# Designing a minibinder against a bacterial rubrerythrin domain

The target is a bacterial protein containing a rubrerythrin diiron-binding domain, and the sequence used may cover just one domain of it.

Target sequence: MTLEEAIKMALEYETKVRDTYVEAAKNASDDTGGRIFKVLGEEEQGHIDYLKNRLDEWQKTGKITTEKLETVVPPKKAIEEGVKKLDQEMSRSDYGSEMEMLRKALELEIETSNFYQRMVDEMGDHGKMFEHFMKIEEGHKAIVQAEIDYLNNTGYFFDFQEFSMESPIE

The site combines several helices with neighboring loops. A 68-residue minibinder meets it mainly through its own second and third helices.

Starting binder: SIENLSASELLELAEDVAEDPDASEAEMRRIFRLAKRRLLDADFSDARKYIRIMFTIHMAYRERRRRQ

Predicted structure:
């Protein structure tokens, strides 16, 4: 796969992820969740714009420059400790289309992260650009998983303080 | 006192509190609630910081509960 082909594929993945976040924001059950998904969608738009600029630079000069993008994602160490698999409650139908959009977003983030991992492994020196995106998408995966976890159990992530430890119930 | 902090100052505080094993859960809740409240009306640049604050505190809170 050429660098140009890799950037074009990245644009396809980023576009699908952005569109999913835009739809998740429309279907969000509360204002905080809706705002978070809108911001994630805007962050993905930033990735699209960045990749388009890198594609244009490459096509015109045969070179690319890289720079870090700001992100909502904290340092990787915290992410690795927080991610958890929750497959046992998939049959709960009371969360409707919001849960479907979150699971679609999670699936797309996994696919996008896997694509970037392959590019890191295959693209030599150009792989550093894709490594940065891979780490960002792993962080987005963790945010989406946290919301899925809380919709399945308590909804704690976006309403941390309302349902937290004011009750001593065991 | 934290009500006067900018988004950047609140983010720095959140990161410090998340790394501090002696920081109280009450302080973590105060920071989280403030970030959540501010998120709704923030511009995009500050909104990113408030989401990062909320996520940072959330993950630190989960980690402490796992250890106990």

Structures and outcomes here are all computed, so even a believable effect on binding remains an unmeasured prediction. Each round mutates the parent sequence, meaning the best binder so far, and is judged against it. Mutated residues always belong to the binder.

## Round 1: position 40

Leu40 to Tyr, in helix 2, gives much weaker predicted binding. The leucine rests against target Asp31, whereas the variant has no reliable placement on the target. The larger, rigid ring may not fit here.

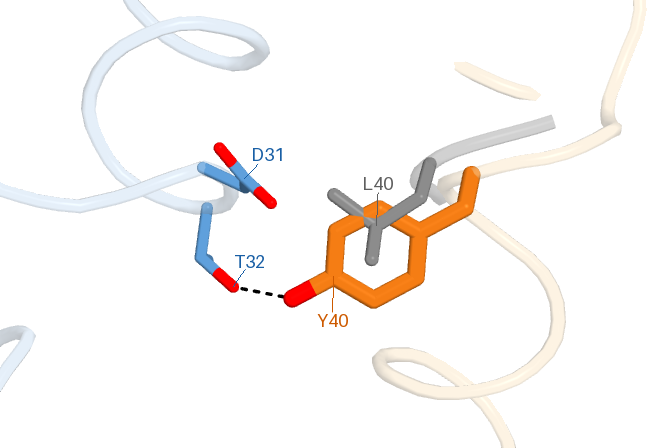
Leu40 to Tyr beside target Asp31 and Thr32, with the old side chain gray, the new one orange and target residues blue. Each close-up shows one of several predicted models, with close polar atoms joined by dashes; the text follows the consensus of the predictions, so the two can differ.

## Round 2: position 48

Arg48 to Gln, in helix 3, is computed to be favorable. Arginine packs against target Glu70 and Val72 and forms a salt bridge with Glu70. Glutamine keeps the packing and hydrogen-bonds to target Glu43 and the Glu70 backbone. Tying together a target helix and loop apparently outweighs the lost charge pair. Gln48 enters the parent sequence.

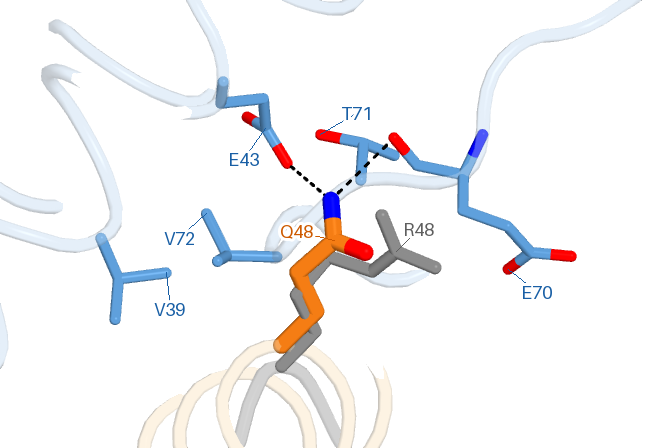
Arg48 to Gln near target Glu43, Glu70 and Val72.

## Round 3: position 51

With Ile51 to Asn, the modelled interface deteriorates sharply. This helix 3 isoleucine sits against target Ile36, Val39 and Val72. A polar amide would probably shed water there without gaining partners, and the variant's docking becomes uncertain.

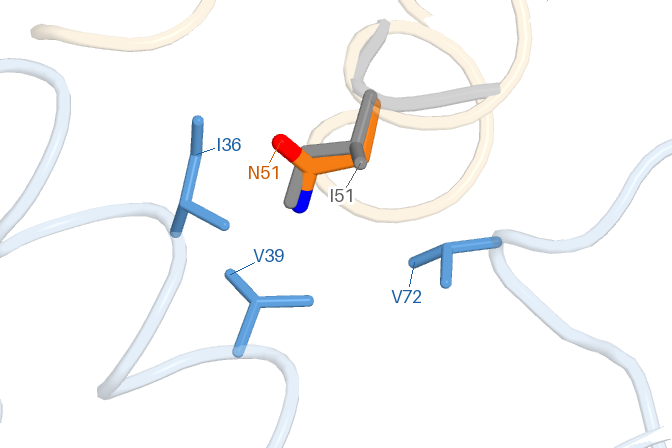
Ile51 to Asn, overlaid on the parent's pose, with target Ile36, Val39 and Val72.

## Round 4: positions 29 and 36

Arg29 to Met with Lys36 to Met brings a large predicted loss. These helix 2 residues lie against target Phe160 and Thr32, respectively. Methionine retains a long chain but no charge. No dependable complex emerges, and the two effects cannot be separated.

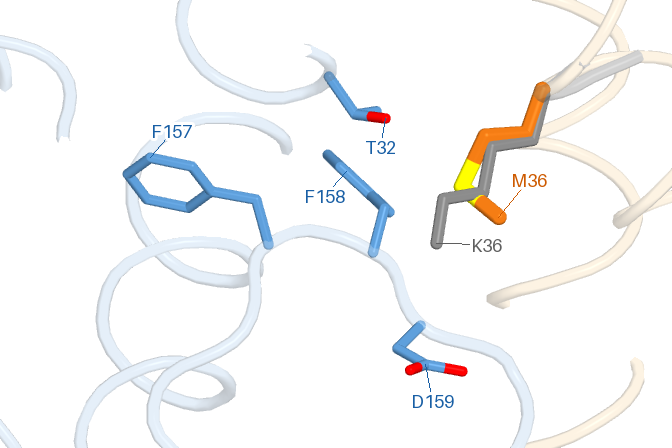
Lys36 to Met, overlaid on the parent's pose, with target Thr32, Phe158 and Asp159.

## Round 5: positions 36 and 48

Lys36 to Thr plus Gln48 to Ala is predicted to be strongly deleterious, leaving the binder's position unresolved. Threonine may be too short to reach target Thr32, and alanine cannot make glutamine's hydrogen bonds to target Glu43 and Glu70. Either could be responsible.

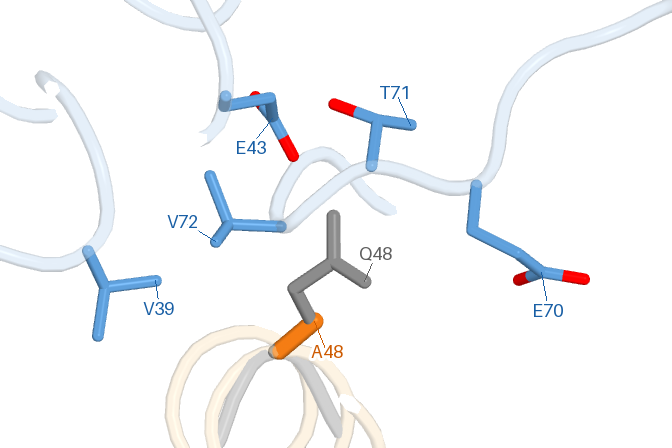
Gln48 to Ala, overlaid on the parent's pose, with target Glu43, Glu70 and Val72.

## Round 6: position 55

Predicted binding is far weaker after Phe55 to Asp. The helix 3 ring covers target Pro74, Ile79, Ala142 and Ile143. Putting a small charged group on this nonpolar patch likely explains why no convincing arrangement is found.

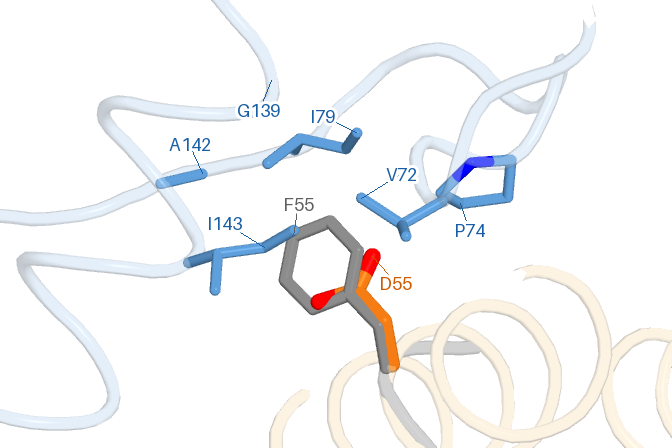
Phe55 to Asp, overlaid on the parent's pose, with target Pro74, Ile79, Ala142 and Ile143.

## Round 7: positions 48 and 58

Gln48 to Thr together with His58 to Tyr is computed to be very unfavorable. Threonine probably cannot span target Glu43 and Glu70, while tyrosine enlarges a helix 3 residue that only grazes target Ala146, Phe158 and Phe163. The variant cannot be placed reliably, and neither mutation is tested alone.

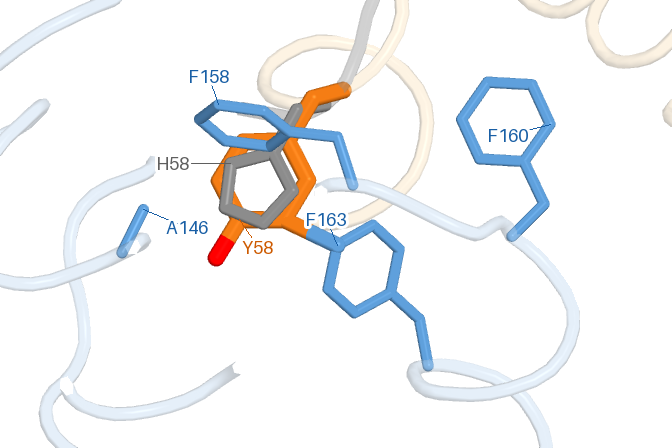
His58 to Tyr near target Ala146, Phe158 and Phe163.

## Round 8: position 48

Gln48 to Leu produces a steep predicted loss, with no trustworthy binding geometry. Leucine is close to glutamine in size but cannot hydrogen-bond to target Glu43 or the Glu70 backbone. Filling the space therefore seems insufficient.

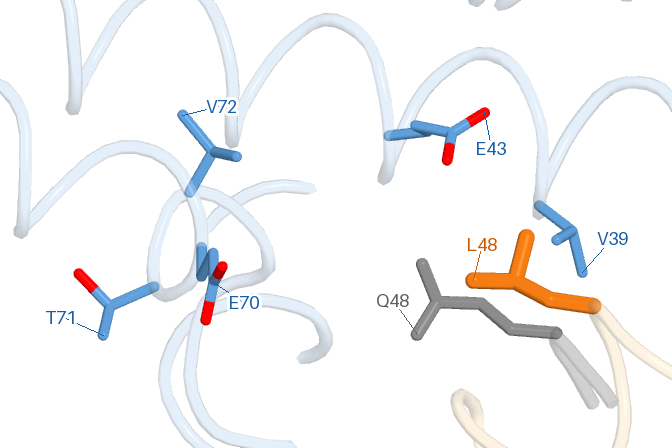
Gln48 to Leu near target Glu43, Glu70 and Val72.

## Round 9: positions 36 and 52

The modelled interface deteriorates badly under Lys36 to Gln and Arg52 to His. In the parent, the lysine meets target Thr32, and the helix 3 arginine lies along target Val72 and Pro74. Both replacements reduce reach and positive charge, so the uncertain docking could stem from either.

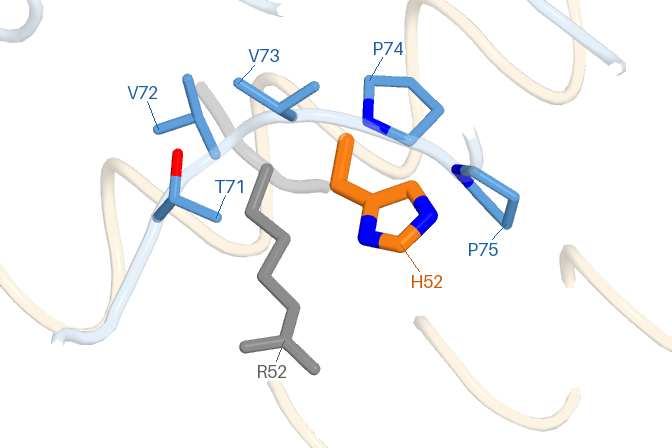
Arg52 to His near target Val72, Val73 and Pro74.

## Round 10: position 29

Arg29 to Glu yields a predicted gain. Arginine leans on target Phe160, while glutamate has no lasting target contact, so contacts do not explain the result. One possibility is that a negative charge steadies the binder's arginine-rich helix 2. Glu29 is carried forward.

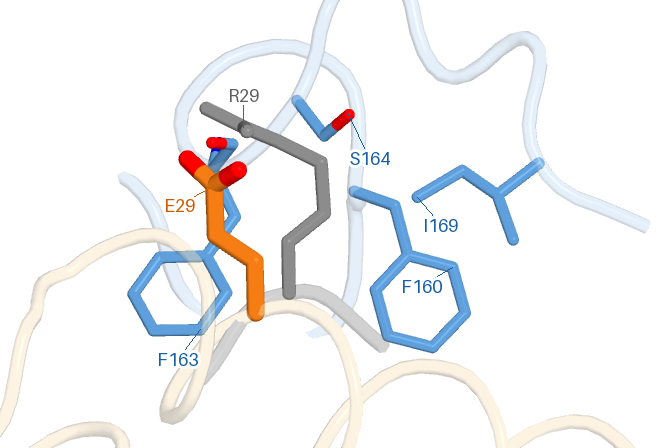
Arg29 to Glu near target Phe160 and Phe163.

## Round 11: position 48

Gln48 to Tyr is predicted to be highly deleterious, and the binder finds no settled position. Tyrosine can hydrogen-bond, but its bulky ring presumably cannot reproduce the amide's link between target Glu43 and the Glu70 backbone.

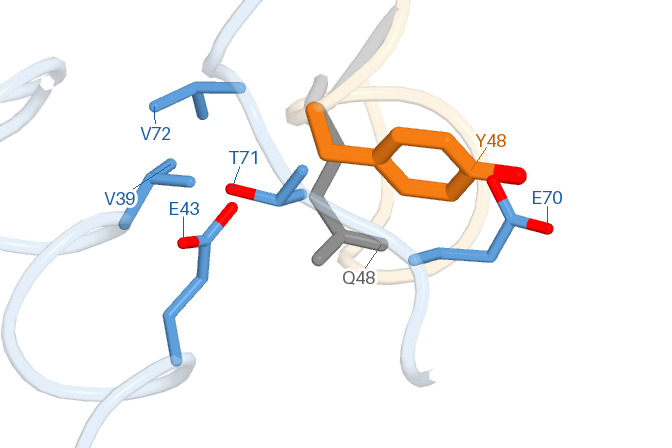
Gln48 to Tyr, overlaid on the parent's pose, with target Glu43, Glu70 and Val72.

## Round 12: positions 33 and 47

Arg33 to Leu with Ala47 to Leu makes predicted binding much weaker. The helix 2 arginine only brushes target Ser164, and the helix 3 alanine sits in slight contact with target Arg35 and Val39. Crowding at position 47 could account for the unreliable complex, though the lost charge may also matter.

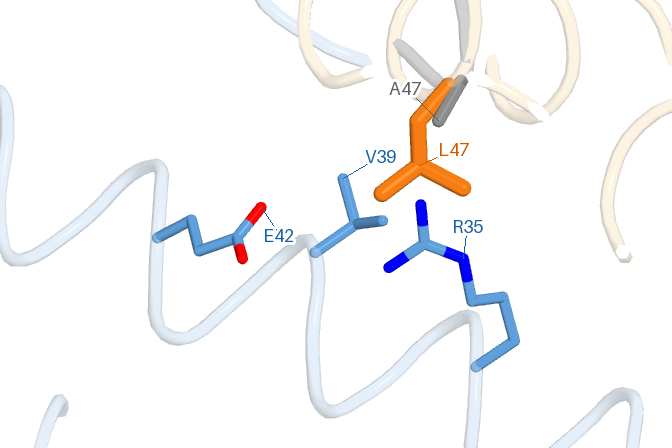
Ala47 to Leu, overlaid on the parent's pose, with target Arg35, Val39 and Glu42.

## Round 13: positions 27 and 44

A large predicted loss follows Glu27 to Leu and Phe44 to Leu. Position 27, in helix 2, has no persistent target contact either way. In helix 3, Phe44 spans target Val39, Glu42 and Glu43, but leucine reaches only Val39. Binder Gln48 also loses its hold on target Glu70, and binder Phe32 leaves target Phe163. The missing ring is the likelier cause, although it is not isolated.

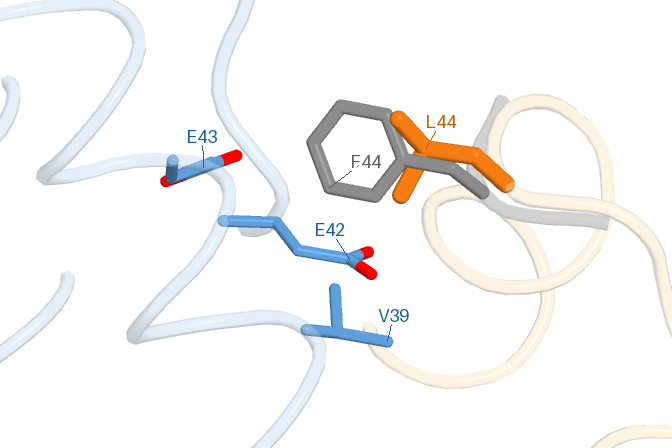
Phe44 to Leu near target Val39, Glu42 and Glu43.

## Round 14: position 54

Met54 to Trp is computed to be strongly unfavorable. The helix 3 methionine makes only light contact with target Thr32, Ile36 and Phe157. The variant docks ambiguously, suggesting that the gap cannot hold a rigid double ring.

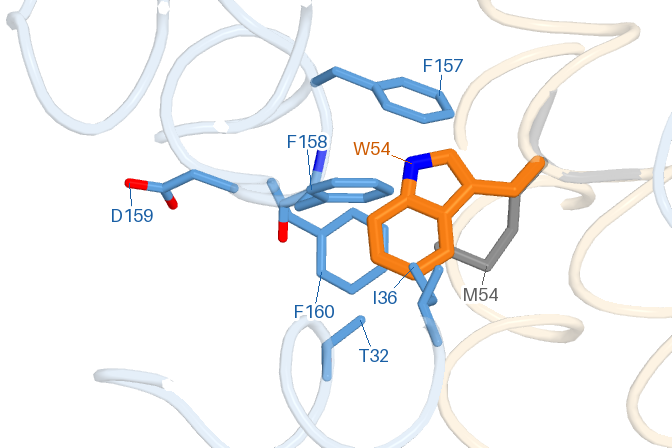
Met54 to Trp, overlaid on the parent's pose, with target Thr32, Ile36 and Phe157.

## Round 15: positions 58 and 59

The modelled interface improves with His58 to Val and Met59 to Phe, both in helix 3. Valine keeps histidine's contact with target Phe157. Where methionine merely skims target Ala78, phenylalanine settles against target Pro74, Ile79, Gly82 and Ala142. Binder Arg62 and Glu63 now reach target Phe157 and Glu81, respectively, while binder Arg52 leaves target Pro74. Broader nonpolar packing is a plausible explanation, but the gain belongs to the pair, and both join the parent sequence.

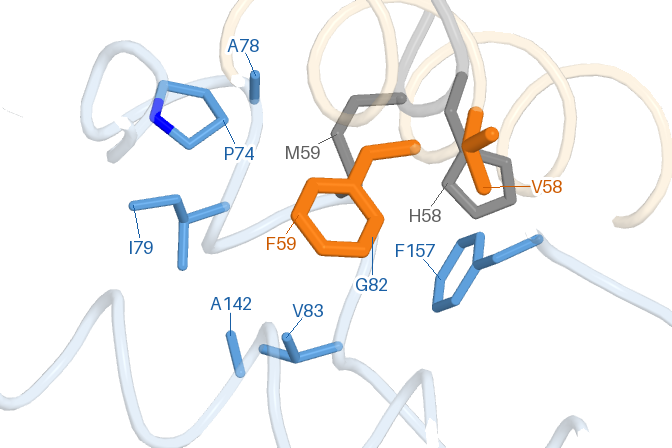
Met59 to Phe and His58 to Val near target Pro74, Ile79, Gly82, Ala142 and Phe157.

## Round 16: position 43

Asp43 to Leu, in the loop between binder helices 2 and 3, causes a major predicted loss and leaves the docking in doubt. The aspartate's marginal contact with target Arg35 explains little. It may instead cap the start of helix 3, which leucine cannot do.

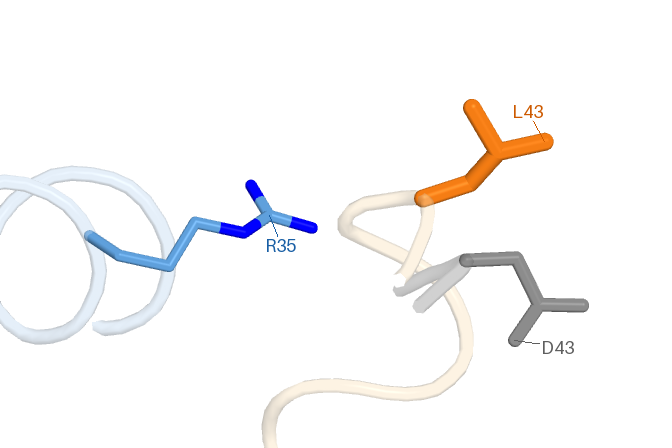
Asp43 to Leu, overlaid on the parent's pose, with target Arg35.

## Round 17: position 59

Predicted binding is weaker with Phe59 to Ile. Isoleucine touches only target Ala78, giving up the ring's contacts with target Pro74, Ile79, Gly82 and Ala142. The binder shifts: its Met28 and Ile57 meet target Phe163 and its Tyr61 meets target Glu162, while its Glu63 leaves target Glu81. Since Val58 is unchanged, the comparison suggests that the ring's shape and reach matter beyond hydrophobicity.

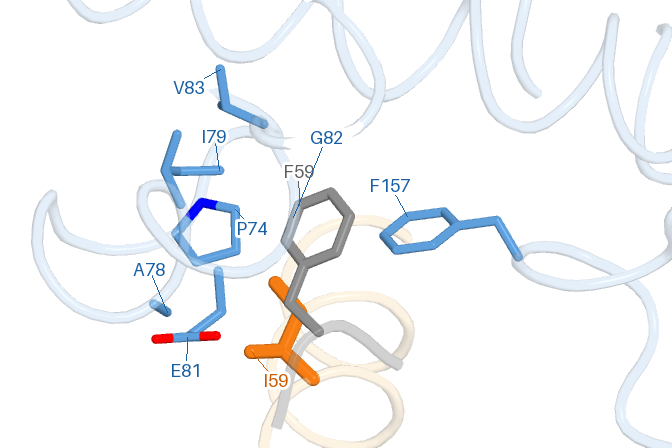
Phe59 to Ile near target Pro74, Ala78, Ile79 and Gly82.

## Round 18: position 48

Gln48 to Lys is predicted to be markedly deleterious. Lysine keeps the hydrogen bond to the target's Glu70 backbone and packs along Glu70, Thr71 and Val72, but loses the bond to target Glu43. Elsewhere, binder Lys49 forms a salt bridge with target Glu70 and binder Ile57 meets target Phe160, while binder Arg62 leaves target Phe157. As in round 2, holding both Glu43 and Glu70 seems more valuable than positive charge.

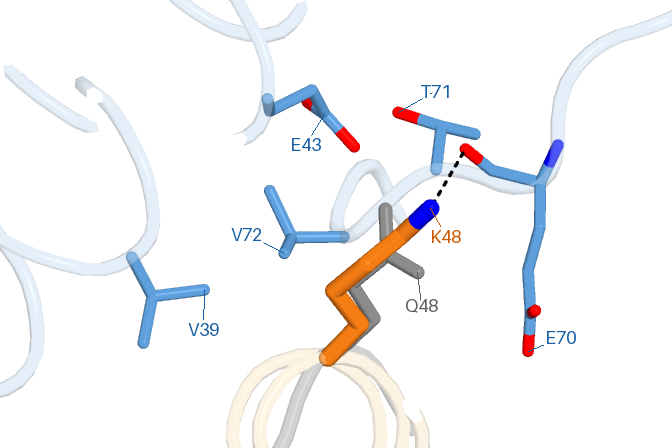
Gln48 to Lys near target Glu43, Glu70, Thr71 and Val72.

## The final design

The best design comes from round 15 and carries Arg29 to Glu, Arg48 to Gln, His58 to Val and Met59 to Phe. Its predicted binding is far stronger than the starting binder's, and its interface is modelled with confidence.

Final binder: SIENLSASELLELAEDVAEDPDASEAEMERIFRLAKRRLLDADFSDAQKYIRIMFTIVFAYRERRRRQ

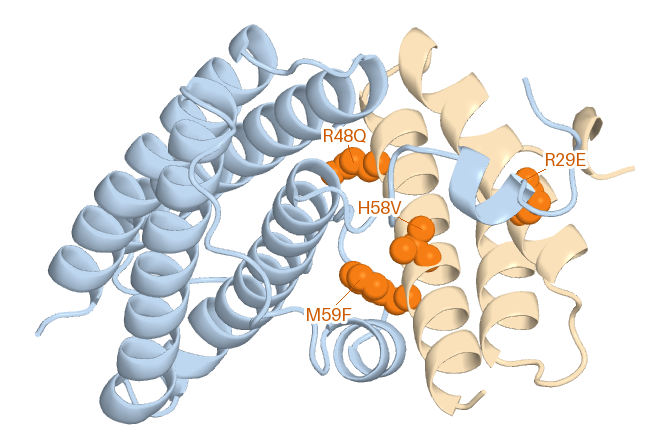
The whole final complex, with the target pale blue, the binder pale orange and the side chains that differ from the start as orange spheres.

## What this target wants

The predictions favor a nonpolar face along binder helix 3. Ile51 suits target Ile36, Val39 and Val72, while the Phe55 and Phe59 rings cover the patch around target Pro74. Val58 rests on target Phe157, and Phe44 appears useful across target Val39, Glu42 and Glu43. At position 48, they favor glutamine, whose neutral amide links target Glu43 to the Glu70 backbone, over every alternative tried.

On binder helix 2, they favor Leu40 over tyrosine and Glu29 over arginine, with Glu29 touching target Phe163 in the final model. Lys36, which contacts target Thr32 and the Phe158 backbone, seems worth keeping, though it is only ever mutated in pairs.

They disfavor polar or charged replacements at binder positions 51 and 55, a smaller branched chain at 59, bulky rings at 40 and 54, and leucine in place of Asp43. A residue that makes little contact is not necessarily free to change.